Biochemist: The starting design is a nanobody against Gar1, an H/ACA RNA-protein complex protein from Sulfolobaceae.

Target: MRSTKTIPIGEFESLVLGDKWLIRADSNFDYAKNDPSGLVLLDKNQRRVAKVLDVLGNVSKPYLLAEPMASIPSGKIFLEIPQRKHSRKNRR

Starting nanobody: QLQLVESGGGLVQAGGSMRLSCAASGSISGYFVGWHRQAPGKQRELVAAIAKDYTIYDDSVKGRFTISRDNTKNTVYLQMNSLKVEDTAVYYCARYALFPSSPDYWGQGTQVTVSS

The two are predicted to dock like this:
Amino acid sequence: MRSTKTIPIGEFESLVLGDKWLIRADSNFDYAKNDPSGLVLLDKNQRRVAKVLDVLGNVSKPYLLAEPMASIPSGKIFLEIPQRKHSRKNRR
Amino acid sequence: QLQLVESGGGLVQAGGSMRLSCAASGSISGYFVGWHRQAPGKQRELVAAIAKDYTIYDDSVKGRFTISRDNTKNTVYLQMNSLKVEDTAVYYCARYALFPSSPDYWGQGTQVTVSS
């Protein structure tokens, strides 16, 4: 059985660039060591709602730019963290 | 105060190529940086912008222009291929407060002239 870890990462702030999402992000997450680009965002019901396109801002006021996959969530948004298991050694 | 210095402009024949550079005097990490252009009698318009990896292009230049950044030189480039006479303009580098709708620093501009 595979396990998936999720962490709270922020909340929806606005539509930007026409149809992308700007998410006000938790400043405690270490974006320098953990680039979330390409990872999936979940709503409070664990439904996949968006994919991270890029990280903007500075360490004290970070934002995520995201491609929507569903309706704009109310409340907290979560980052889905891929879990490394014995089946994979190399990182990409 | 952040300063942006454009270079690489000039005269080129239609169908040719040119690369513009924008050197920043301070950190552009975490910001979109991009290019606008203004032809005589027209409004300044967005051409392309880049964040860390995410890129934006005006439809009129997609497939012909490529924006990139070199983190070691704190510099953003615009590679312009298959140039057309309608690409003639002054090209301005900009950094944005957050998105290309909100430029907060401008370069002085560099002229690009495409002759037929």

How does it sit?

Structural biologist: The structures and outcomes here are all model predictions, plausible but unmeasured. Numbering each chain sequentially, CDR2 residues 52 to 54 make backbone hydrogen bonds to target D54, and G30 in CDR1 pairs backbones with target G57. Binder F32, L98 and F99 cover a hydrophobic patch around target L56.

Biochemist: Binder F32 rests on target L56. What does F32Y do?

Structural biologist: It is predicted to bind far worse, with no reliable pose. The added hydroxyl probably suits these greasy surroundings poorly.

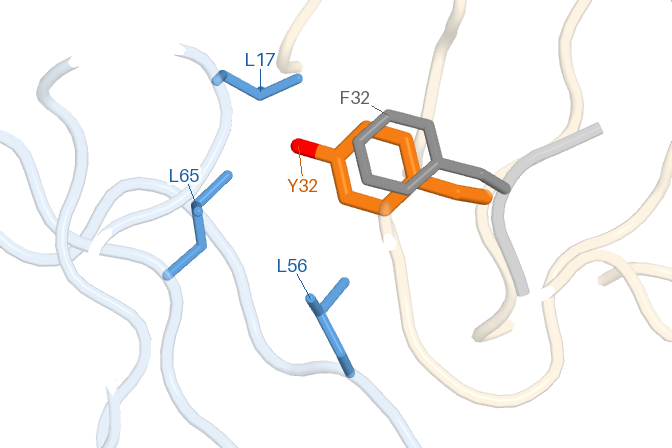
F32Y, with the old side chain gray, the new one orange, and target L17, L56 and L65 blue. These views use one predicted model apiece and draw its polar contacts as dashes; a bond that most other predictions lack is treated as absent in the text.

Biochemist: Binder Y54 lies against target L53, D54 and L65. What about Y54V?

Structural biologist: Predicted affinity is lower, and the placement becomes uncertain. In this design, valine may cover too little of that surface.

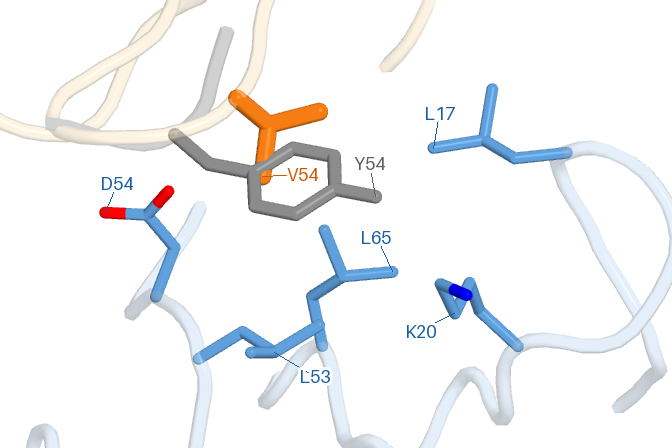
Y54V beside target L53, D54 and L65.

Biochemist: Binder K52 forms salt bridges with target D35 and D54. And K52H?

Structural biologist: That is expected to hurt greatly. No clear pose emerges, plausibly because histidine is shorter and mostly uncharged.

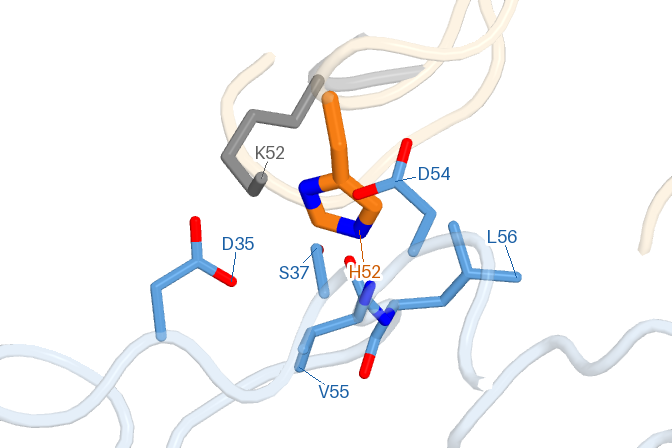
K52H overlaid on the earlier pose, near target D35, S37 and D54.

Biochemist: What if Y54D replaces the ring lying on target L53, D54 and L65?

Structural biologist: Predicted affinity is far lower, without a dependable pose. A carboxylate would likely repel target D54 and offer the leucines little.

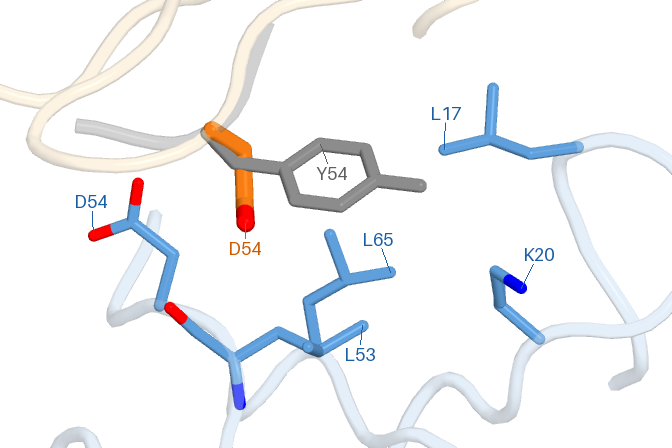
Y54D overlaid on the earlier pose, near target L53, D54 and L65.

Biochemist: Back at the phenylalanine on target L56, how does F32L fare?

Structural biologist: It is predicted to bind far better and becomes the best design so far. The pose shifts, and leucine reaches target V16 and L17 as well as L56, suggesting that its branched shape fits the patch better. Binder A51 and Y96 gain contacts, while K52 loses its salt bridge to target D54 and F99 leaves target V16.

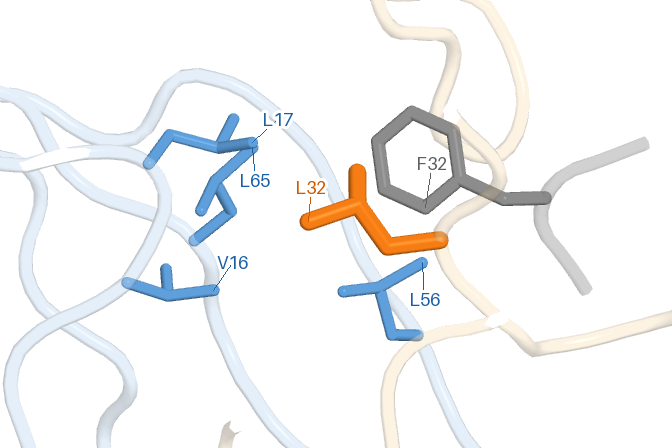
F32L among target V16, L17, L56 and L65.

Biochemist: Keeping L32, what about Y31F with L98N? Binder Y31 grazes target L56, and L98 sits against target L56 and Y63.

Structural biologist: Together they are predicted to weaken binding sharply, leaving the pose unresolved. Making position 98 polar is my suspect, but neither replacement is isolated.

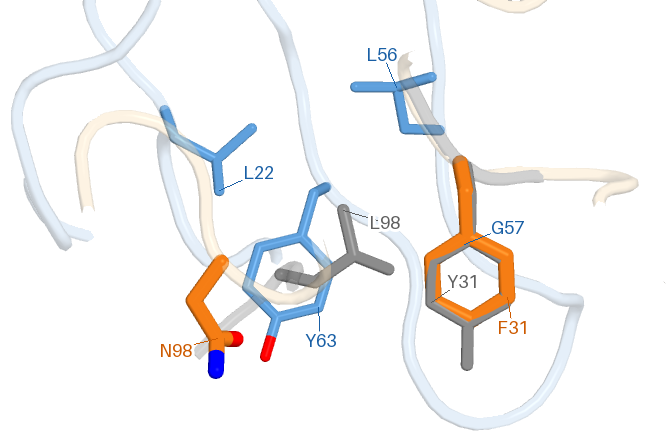
Y31F and L98N overlaid on the earlier pose, near target L22, L56 and Y63.

Biochemist: And Y54L with F99K? Binder Y54 still covers target L53, D54 and L65, while F99 now meets target E13.

Structural biologist: Predicted affinity is essentially unchanged, so neither is kept. Leucine preserves the tyrosine's contacts, suggesting the ring is dispensable. Lysine still touches target E13 but approaches the like charge of target R24.

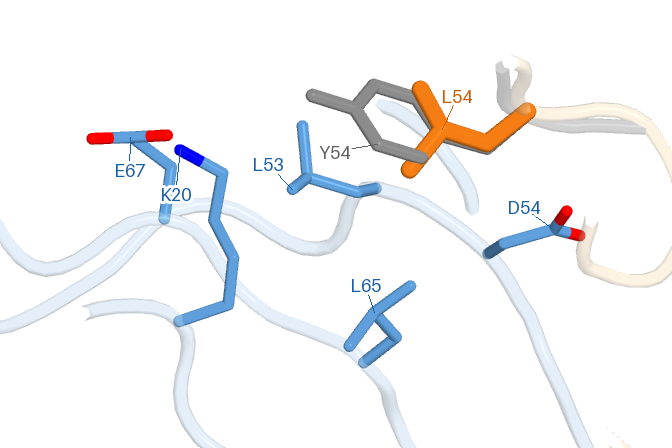
Y54L beside target L53, D54 and L65.

Biochemist: Y54G removes the side chain from that same surface. What follows?

Structural biologist: This mutant is predicted to bind much worse and cannot be placed reliably. Lost packing and a looser backbone could both contribute.

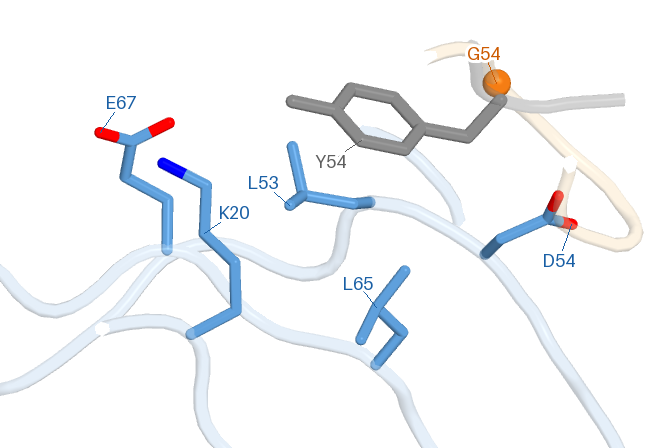
Y54G overlaid on the earlier pose, near target L53, D54 and L65.

Biochemist: Binder A51 touches target D54 and L56. What does A51F do?

Structural biologist: It is expected to hurt badly, with no settled pose. There is probably no room for a ring.

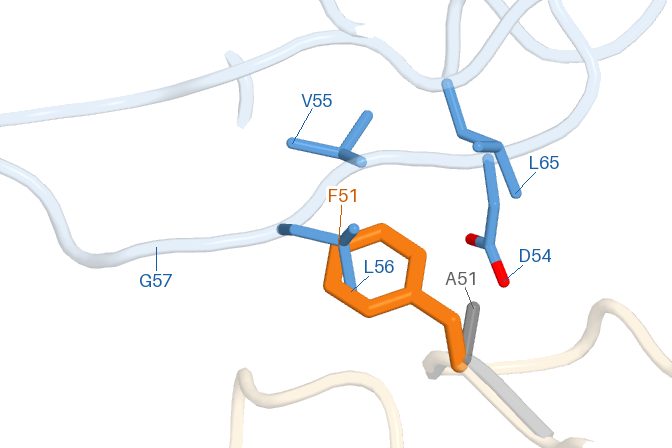
A51F overlaid on the earlier pose, near target D54, V55 and L56.

Biochemist: Binder K52 now makes just a backbone hydrogen bond to target D54. And K52R?

Structural biologist: That is predicted to strengthen binding, and it carries forward. Arginine keeps the bond, forms salt bridges with target D35 and D54, hydrogen bonds to target S37 and leans on target V55. Its long reach and broad charged tip likely let it engage them together.

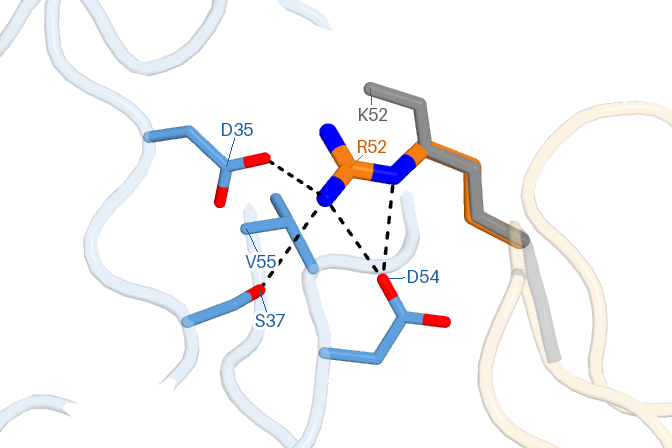
K52R beside target D35, S37, D54 and V55.

Biochemist: What about R52D, at the arginine bridging those aspartates?

Structural biologist: Predicted affinity is far lower, and no trustworthy pose remains. Charge repulsion is the likely cause.

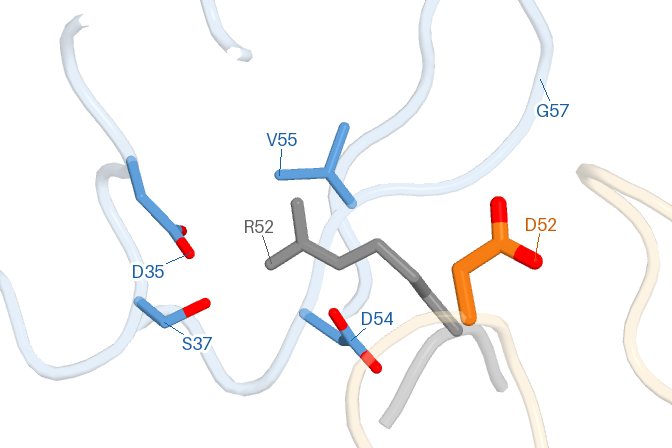
R52D overlaid on the earlier pose, near target D35, S37 and D54.

Biochemist: In CDR3, Y96 lies on target V16 and L17. How does Y96L compare?

Structural biologist: It is predicted to bind about equally, so tyrosine stays. Leucine only brushes target L17, but new contacts may compensate: binder L32 with target L65, and binder P100 with target E13.

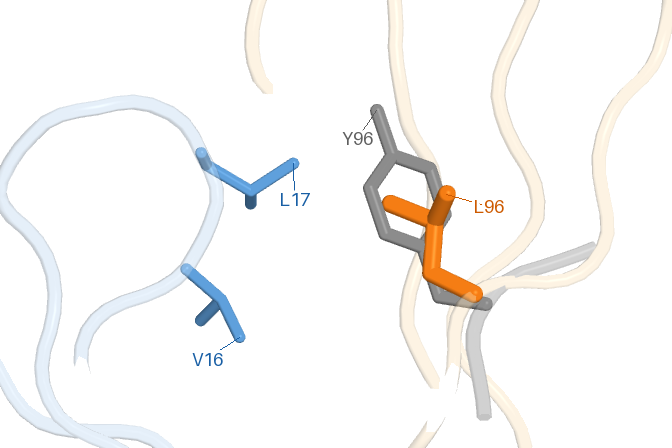
Y96L beside target V16 and L17.

Biochemist: Suppose Y54V comes with F99S, replacing one ring on target L53, D54 and L65 and another on target E13?

Structural biologist: The pair is expected to help, giving a new best design so far. Valine retains target L53 and D54, and binder L32 picks up target L65. Serine stays against target E13, joined by binder P100. Y54V alone lowers predicted affinity in the starting design, but the pose has since shifted, so neither replacement can take the credit.

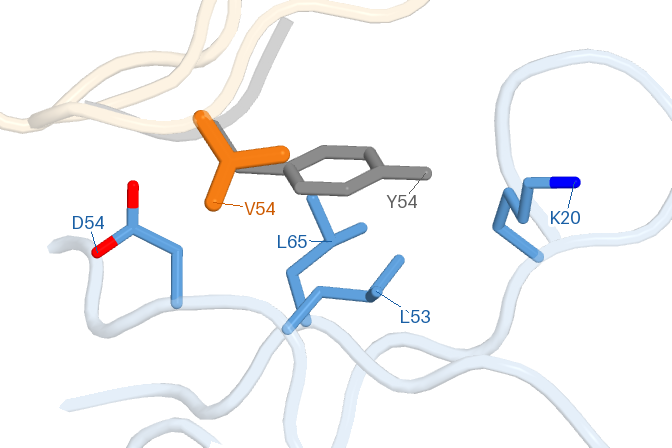
Y54V beside target K20, L53, D54 and L65.

Biochemist: From there, what about V54S with I56A? Binder V54 contacts target L53 and D54, while I56 skims target L17, K20, L53 and L65.

Structural biologist: This mutant is predicted to bind far worse. Serine adds hydrogen bonds to target D54 and the backbone of target L53, yet binder L32 loses target V16 and L65. Polar bonds apparently cannot repay the lost hydrophobic contact, though either replacement could be responsible.

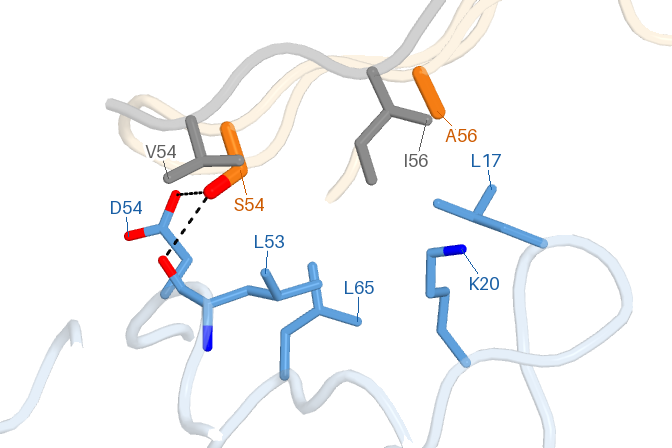
V54S and I56A near target L17, K20, L53, D54 and L65.

Biochemist: Binder A51 still abuts target D54. And A51V?

Structural biologist: It is predicted to weaken binding greatly, with the placement uncertain. As with phenylalanine, crowding seems likely.

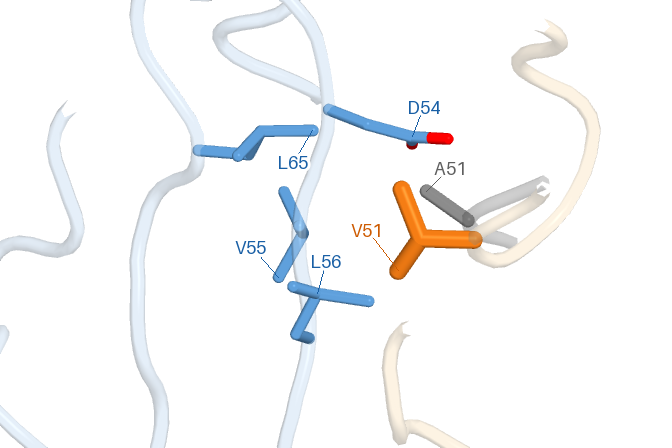
A51V overlaid on the earlier pose, near target D54, V55 and L56.

Biochemist: Binder D53 makes a backbone hydrogen bond to target D54, with their negative charges close. What does D53H do?

Structural biologist: Predicted affinity is lower. The like-charge pairing disappears, but binder R52 loses both salt bridges and its bond to target S37. The binder's aspartate may help position that arginine.

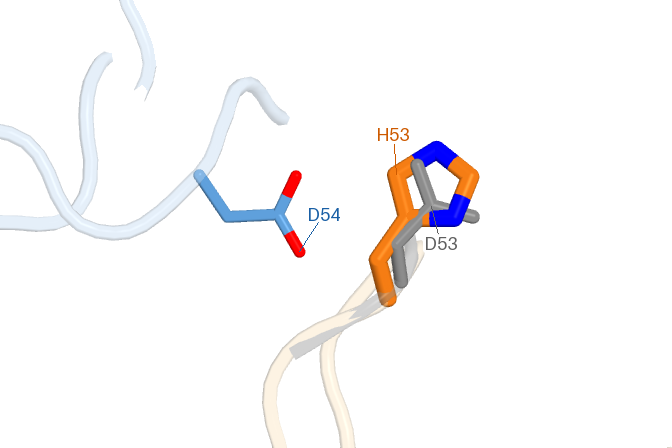
D53H beside target D54.

Biochemist: Binder S99 rests against target E13. What about S99G?

Structural biologist: That is expected to hurt. Glycine makes only glancing contacts, and binder P100 loses target E13, although binder I56 gains target K20. Perhaps CDR3 becomes too flexible.

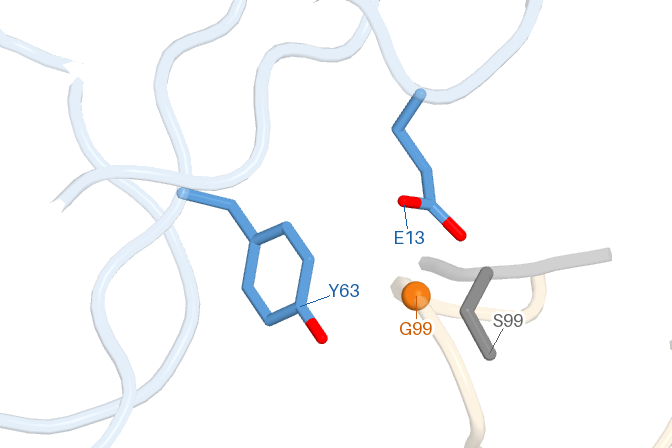
S99G beside target E13 and Y63.

Biochemist: Which design is best overall?

Structural biologist: The one carrying F32L, K52R, Y54V and F99S. It is predicted to bind far better than the start, with a confidently modelled interface.

Its sequence: QLQLVESGGGLVQAGGSMRLSCAASGSISGYLVGWHRQAPGKQRELVAAIARDVTIYDDSVKGRFTISRDNTKNTVYLQMNSLKVEDTAVYYCARYALSPSSPDYWGQGTQVTVSS

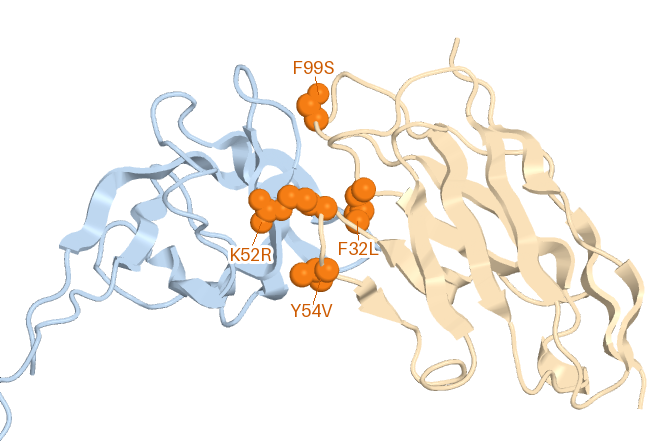
The final complex, with the target pale blue, the binder pale orange and the changed side chains as orange spheres.

Biochemist: So what does this target want from a binder?

Structural biologist: The predictions favor hydrophobic cover beside a positively charged anchor. That means leucine at binder position 32 against target V16, L17 and L65, and probably leucine at 98 against target L22, L56 and Y63. The anchor is arginine at 52, facing target D35 and D54 and flanked by a small alanine at 51 and aspartate at 53. Binder position 54 prefers a hydrophobic side chain, its best size depending on context, while 96 accepts tyrosine or leucine.

They disfavor aromatic rings at 32, bulk at 51, histidine or aspartate at 52, aspartate at 54, glycine at 54 or 99, and stripping hydrophobic side chains from 54 and 56 together.